Interviewer: What chemical problem does this site on the MaoC-like domain-containing protein from Gammaproteobacteria pose?

Designer: Its strands and loops mix hydrophobic side chains with charged ones, so a binder has to cover greasy surface without cutting charges off from water or a partner. The structures here are computer models, and every effect on binding is predicted from them rather than measured.

Interviewer: The target sequence is: MSEQLCGQSDWFTISQEQINQFADVTKDHQYLHVDPERASKTPLGGTIAHGFLYLSLLPHLMLEALLEKIGQVTILNYGVNRLRFITPVRADSSIRLNWAVLSDQKKGEGRLLTIEVIIETQKGGKPAMMAEWLLYIVDE

The starting nanobody, numbered sequentially like the target, is: QLQLVESGGGLVQAGGSMRLSCAASGSIRYYYMGWHRQAPGKQRELVAAILSFVTYYDDSVKGRFTISRDNTKNTVYLQMNSLKVEDTAVYYCAREGLYPDEEDYWGQGTQVTVSS

Predicted starting complex, target first:
Amino acid sequence: MSEQLCGQSDWFTISQEQINQFADVTKDHQYLHVDPERASKTPLGGTIAHGFLYLSLLPHLMLEALLEKIGQVTILNYGVNRLRFITPVRADSSIRLNWAVLSDQKKGEGRLLTIEVIIETQKGGKPAMMAEWLLYIVDE
Amino acid sequence: QLQLVESGGGLVQAGGSMRLSCAASGSIRYYYMGWHRQAPGKQRELVAAILSFVTYYDDSVKGRFTISRDNTKNTVYLQMNSLKVEDTAVYYCAREGLYPDEEDYWGQGTQVTVSS
């Protein structure tokens, strides 16, 4: 049924300004995100991006490439399985998304894609995030 | 509790190939699995790692070694090509914790010896 569909984004830099904007929108101003002086005194050595910020970047990092491969269909965000935030992402560092479609199954009148997503950092090693992203493809 | 058993090591001529296997007694599907090596008198170093479909390689082996896995057999592989004498080491399989409260599990190691 499905052929192996996968992709890798370009490197994307998460700036402190972007983190501050996300903090404003989400009302999460914990000092680890928005206070460089205080955060520099922790073992992290500086501020870090919200985990939900780089989770929220998945559509930007992946959807254009996915739609190019499967057609310009309507996709609804269905859910996320097994989400784990692992290595912190320091402000002003870069991430890259790796994604692979695990399954493409009929569901109702549409289809459910299960996509494994892994966000890596430029230092390599353990990733910043892993999850299964569920997308519902609307027929029509 | 998790057991990791390496196999496939031995003696090989420089330029040759060898495949190591690491059989796990439990699931590896969502876990960070790595191959480390320790040469005599040196510190153990990460050689290659895999999390799902995403791989990492040390620069010294990039292009020559390939890590892969089979989730149905709970097995991780290391294909080693174009072997060099400096690849001689004990190779250890590991399932590494992703969080500070998670344990690392190590195999007992398999010797790889590359003769010139």

In CDR2, the binder's Phe53 rests against target Asn98, Trp99, Ala100, Glu116 and Ile118. Is the Phe53Tyr variant expected to bind less well than the starting design?

Designer: No, comparable binding is predicted. Tyrosine keeps those contacts and adds hydrogen bonds to the target backbone, which may only repay the cost of taking its hydroxyl out of water. Phe53 stays.

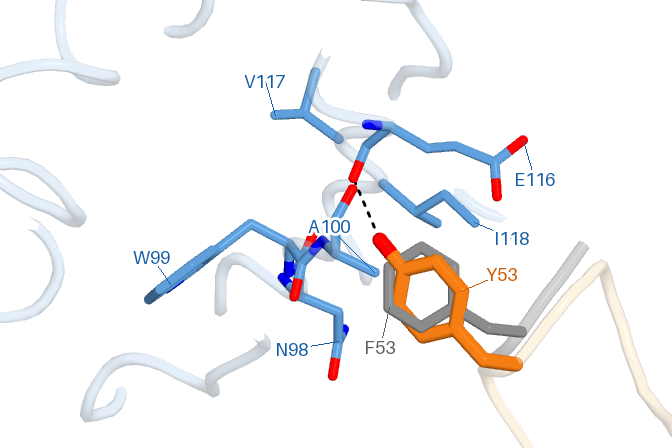
Phe53Tyr beside target Asn98, Trp99, Ala100, Glu116 and Ile118, with the old side chain gray, the new one orange and target residues blue. Dashes in these pictures mark polar contacts in a single prediction; the description keeps to bonds found in a majority of the models.

Interviewer: The backbone of Gly97, in CDR3, hydrogen-bonds to target Lys126. Explain what Gly97Asn does to binding.

Designer: It leaves predicted binding about unchanged. Asparagine keeps that bond and adds another to the same lysine, perhaps worth little in competition with water. It is not adopted.

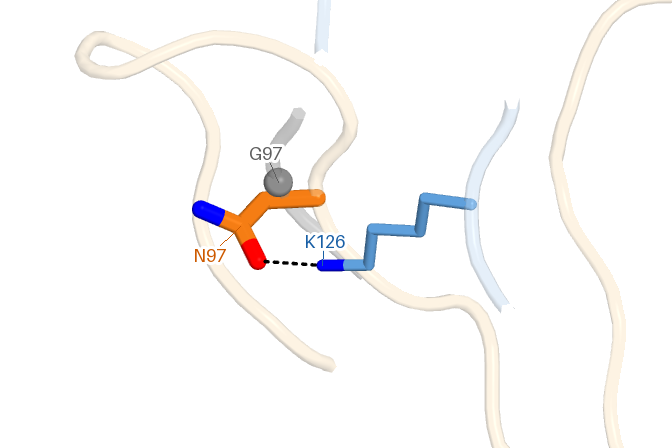
Gly97Asn beside target Lys126.

Interviewer: In CDR1, Arg29 grazes target Glu132, while Tyr30 lies against target Arg82 and hydrogen-bonds to both. What is the net effect of Arg29Lys+Tyr30Gly?

Designer: A large net gain in predicted binding, making this the working design. Neither new residue holds a steady contact. Binder Tyr56 now meets target Gly124, while binder Tyr99 loses target Phe85 and binder Glu102 loses its salt bridge to target Arg84. These contacts don't explain the gain. Glycine may let the loop settle differently, but neither substitution is tested alone.

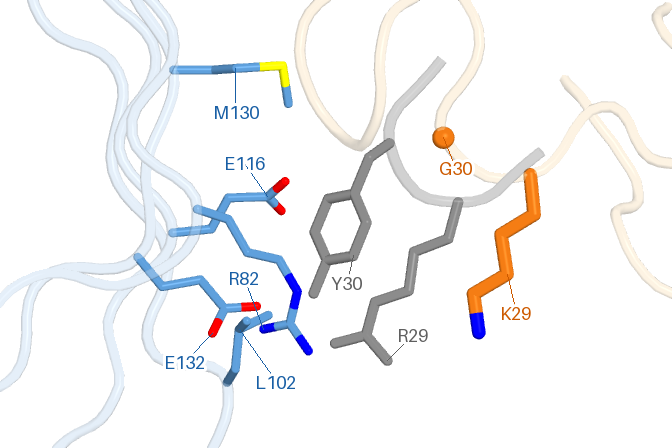
Arg29Lys+Tyr30Gly with target Arg82, Met130 and Glu132.

Interviewer: Binder Tyr32 touches target Gly125 and Lys126, binder Tyr56 touches target Gly124, and binder Pro100 has no steady partner. I only have budget for improvements. Does Tyr32Phe+Tyr56Thr+Pro100Thr qualify?

Designer: It doesn't; predicted binding is flat, so the working design stands. Phe32 adds target Pro127, Thr56 only brushes target Glu120 and Gly125, and Thr100 makes no lasting contact. Small gains and losses may cancel.

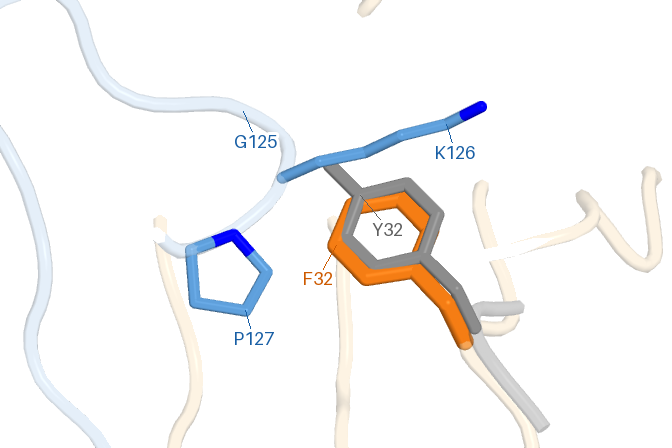
Tyr32Phe beside target Gly125, Lys126 and Pro127.

Interviewer: Back to binder Gly97 and its backbone bond to target Lys126. What's Gly97Asp likely to do?

Designer: It is predicted to diminish binding sharply, so glycine stays. The variant has no reliable modelled placement on the target, which leaves no contacts to explain the loss. A nearby lysine evidently doesn't guarantee that an acid helps.

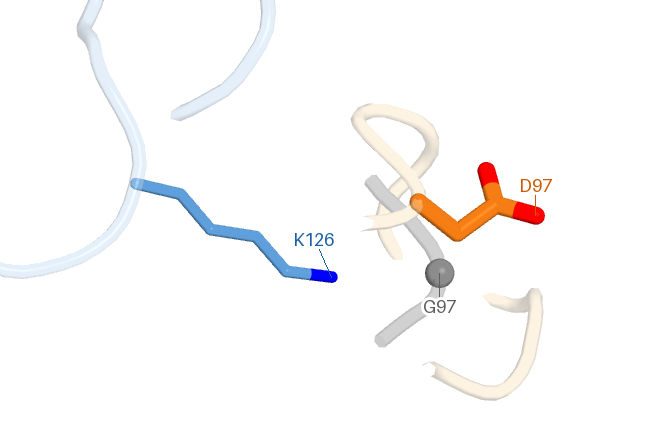
Gly97Asp with target Lys126.

Interviewer: Binder Leu51 sits against target Ile118, Pro127 and Met130, and binder Tyr56 against target Gly124. In which direction does Leu51Val+Tyr56Thr push binding?

Designer: Nowhere much in the prediction, and neither is kept. Val51 retains only target Met130, and Thr56 skims target Glu120 and Gly125. The extra bulk of the original side chains seems dispensable here.

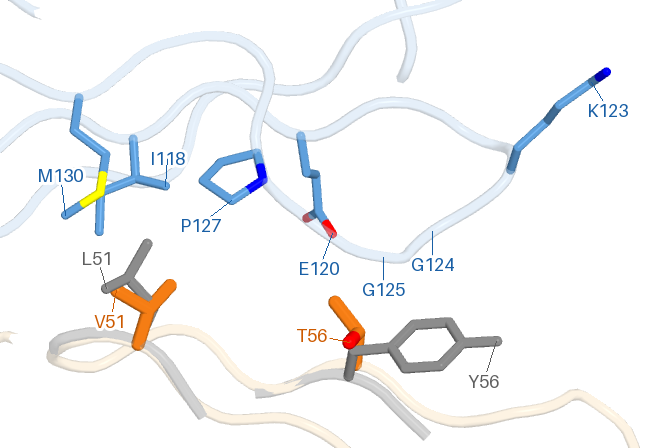
Leu51Val+Tyr56Thr among target Ile118, Glu120, Gly124, Gly125, Pro127 and Met130.

Interviewer: Besides Leu51 on that hydrophobic patch, the binder has Val54 on target Asn98 and Ile118, and Leu98 on target Ile86 and Lys126. Would Leu51Trp+Val54Ser+Leu98Ile be expected to bind less well than the working design?

Designer: Yes, much weaker binding is predicted, and the set is dropped. No trustworthy bound arrangement emerges. Tryptophan might crowd the patch, serine gives up hydrophobic surface, and isoleucine branches differently, but this round can't apportion the blame.

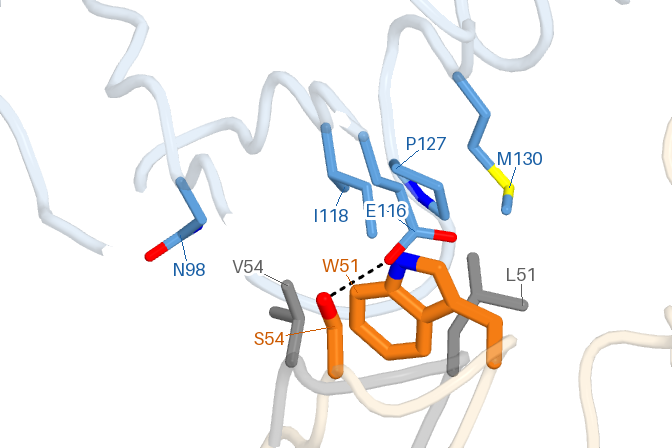
Leu51Trp+Val54Ser with target Asn98, Glu116, Ile118, Pro127 and Met130.

Interviewer: Binder Tyr32 still touches target Gly125 and Lys126, and binder Tyr56 target Gly124. Explain what Tyr32Phe+Tyr56Thr does.

Designer: It leaves computed binding about where it is, and isn't carried forward. Phe32 touches just target Pro127, Thr56 grazes target Glu120, and binder Tyr99 loses target Ile86. The interface appears to tolerate some reshuffling along this loop.

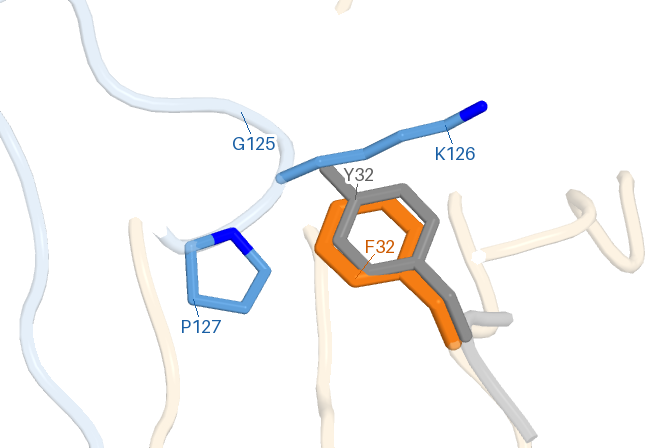
Tyr32Phe with target Gly125, Lys126 and Pro127.

Interviewer: What is the net effect of Leu51Val alone, shortening the side chain that covers target Ile118, Pro127 and Met130?

Designer: No net effect is predicted, so leucine remains. Valine again reaches only target Met130, suggesting that leucine's other contacts add little in this setting.

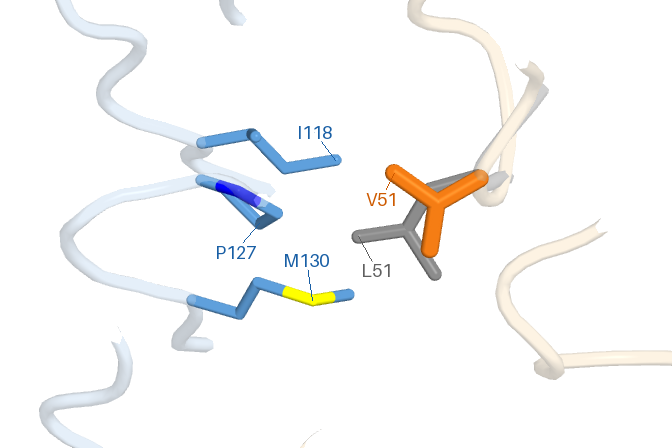
Leu51Val beside target Ile118, Pro127 and Met130.

Interviewer: So the binder still has Leu51 on that patch, Tyr32 on target Gly125 and Lys126, and Pro100 without a steady partner. Does Tyr32Phe+Leu51Val+Pro100Thr earn a place in my budget?

Designer: It does; predicted binding goes up, and all three enter the working design. Phe32 spans target Gly125, Lys126 and Pro127, Val51 meets target Pro127 and Met130, and Thr100 stays unengaged. Each has appeared in a neutral variant, so the benefit seems to need the combination, possibly because phenylalanine and valine fit together around the target's proline.

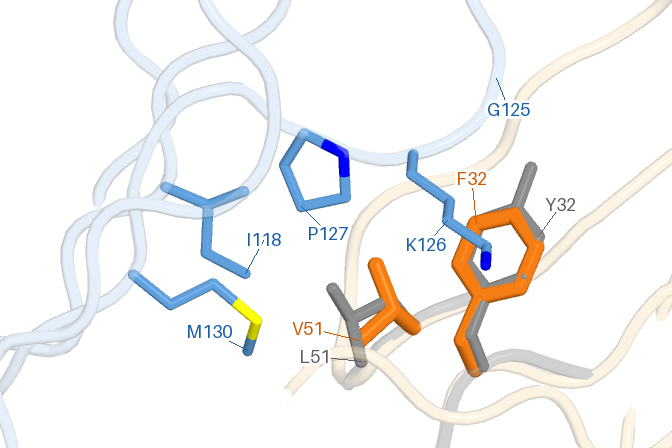
Tyr32Phe+Leu51Val among target Ile118, Gly125, Lys126, Pro127 and Met130.

Interviewer: In this design, binder Gly97 keeps its backbone bond to target Lys126. What's Gly97Asp likely to do here?

Designer: It is expected to enhance binding, and it is kept. Asp97 has no steady target contact itself, but binder Glu96 gains a salt bridge to target Lys126, and binder Leu98 gains target Pro127 and Met130. Meanwhile binder Phe53 loses target Glu116 and Ile118, and binder Tyr99 loses target Ile86. The aspartate probably works indirectly, by rearranging CDR3. Its earlier heavy loss suggests that this depends on the substitutions just adopted.

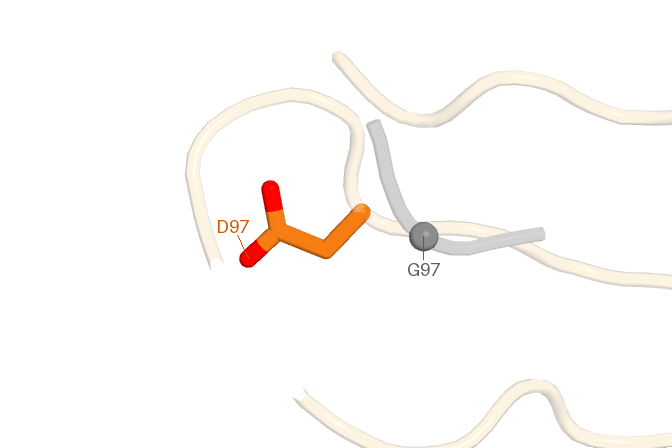
Gly97Asp, with the old binder laid onto the new pose and no target residue close enough to draw.

Interviewer: Binder Leu98 now nestles against target Ile86, Pro127 and Met130. In which direction does Leu98Ile push binding?

Designer: Steeply downward in the prediction, so leucine stays. Isoleucine keeps those partners and adds a backbone hydrogen bond to target Arg84, while binder Phe53 regains target Glu116. The contacts don't account for the drop. Branching next to the backbone may strain the loop or spoil the fit.

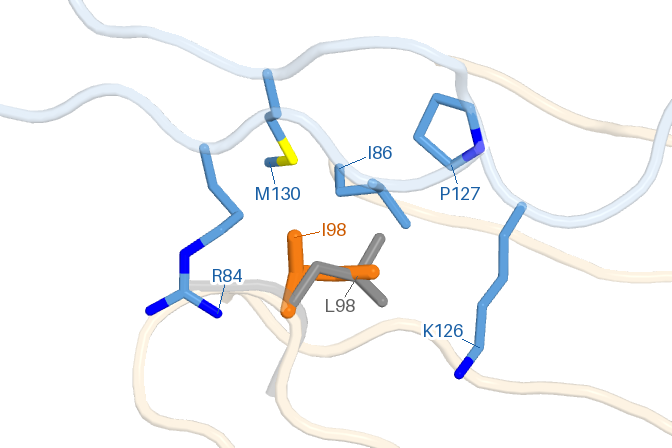
Leu98Ile among target Arg84, Ile86, Lys126, Pro127 and Met130.

Interviewer: Binder Tyr56 lies along target Gly124 and Gly125, and Asp104 in CDR3 has no steady contact. Is weaker binding predicted for Tyr56Thr+Asp104Pro?

Designer: No, better binding is predicted, and both join the working design. Thr56 touches target Gly125 and hydrogen-bonds to its backbone, and binder Val51 picks up target Ile118. Pro104 has no steady partner but might stiffen CDR3. A short hydroxyl side chain suits the accessible backbone of a glycine, yet earlier variants carrying Thr56 are neutral, so neither substitution can take sole credit.

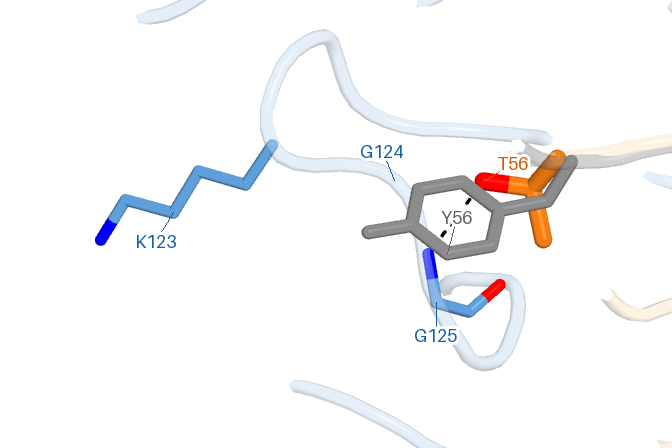
Tyr56Thr beside target Lys123, Gly124 and Gly125.

Interviewer: Binder Val51 now contacts target Ile118 and Met130, and binder Phe53 covers target Asn98, Trp99 and Ala100. What is the net effect of Val51Lys+Phe53Tyr?

Designer: A large net loss in modelled binding, and the pair is rejected. Lys51 keeps valine's partners and forms a salt bridge with target Glu116. Tyr53 hydrogen-bonds to target Gln4 but retains only Ala100 of its old partners. Binder Leu46 replaces Phe32 against target Gly125. Putting a charge on hydrophobic surface may cost more than the bridge returns, though the ring's lost packing could also matter.

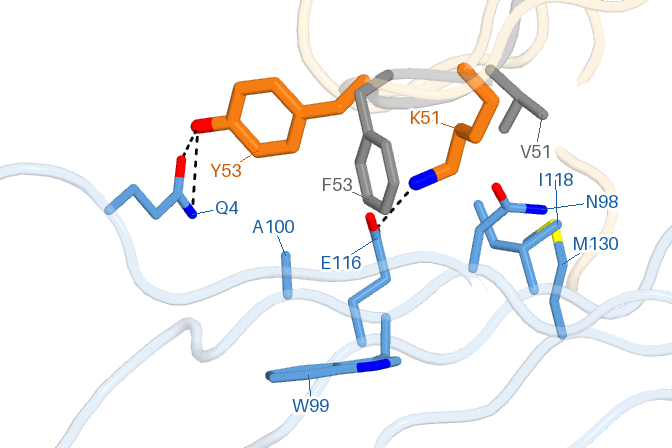
Val51Lys+Phe53Tyr among target Gln4, Asn98, Trp99, Ala100, Glu116, Ile118 and Met130.

Interviewer: Binder Leu98 touches target Ile86, Lys126, Pro127 and Met130. On balance, what comes of Leu98His?

Designer: A large predicted loss, so leucine is retained. Histidine keeps the other partners but loses target Pro127, and binder Phe53 slips off target Asn98 and Trp99. A flat, polar ring probably suits this mostly hydrophobic spot poorly, and the isoleucine result suggests that shape matters as well as greasiness.

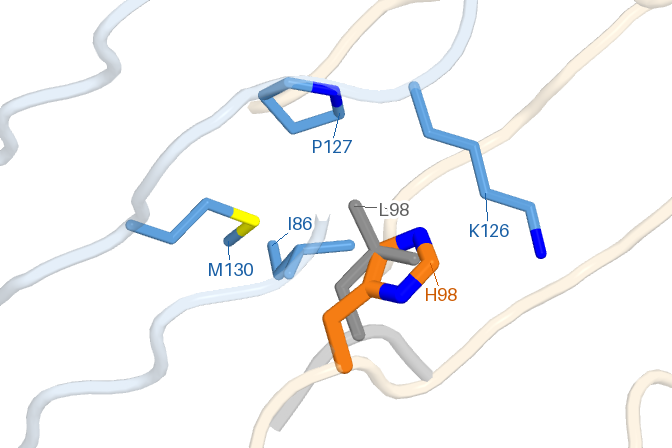
Leu98His among target Ile86, Lys126, Pro127 and Met130.

Interviewer: Which design comes out best overall?

Designer: The one carrying Arg29Lys+Tyr30Gly+Tyr32Phe+Leu51Val+Tyr56Thr+Gly97Asp+Pro100Thr+Asp104Pro. It is predicted to bind far better than the start, with a confidently modelled interface.

Its sequence is: QLQLVESGGGLVQAGGSMRLSCAASGSIKGYFMGWHRQAPGKQRELVAAIVSFVTTYDDSVKGRFTISRDNTKNTVYLQMNSLKVEDTAVYYCAREDLYTDEEPYWGQGTQVTVSS

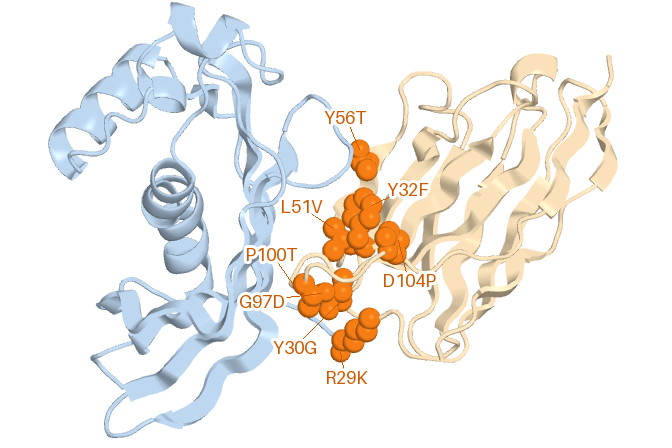
The final complex, with the target pale blue, the binder pale orange and side chains that differ from the start as orange spheres.

Interviewer: What does this target want from a binder?

Designer: The predictions favor a closely fitted hydrophobic center. That means leucine at binder position 98 against target Ile86, Pro127 and Met130, and modest aliphatic side chains at binder positions 51 and 54 around target Ile118. Aromatic rings flank them: binder Phe32 on target Gly125 to Pro127, binder Phe53 on target Asn98 to Ala100, and binder Tyr99 across target Arg82 to Arg84, Met130 and Ala131.

Polar partners complete the favored model. Binder Ser52 hydrogen-bonds to target Glu116 and binder Thr56 to the backbone of target Gly125, while binder Glu96 and Asp101 pair with target Lys126 and Arg84. Binder positions 52, 96, 99 and 101 are never varied, so their roles rest on contacts alone.

The predictions disfavor isoleucine or histidine at binder position 98, and the combinations that put tryptophan or lysine at 51. They give no dependable reward for an extra hydrogen bond or salt bridge. They do favor some loop changes without steady target contact, such as Lys29 with Gly30, and Asp97 only when the rest of the binder accommodates it.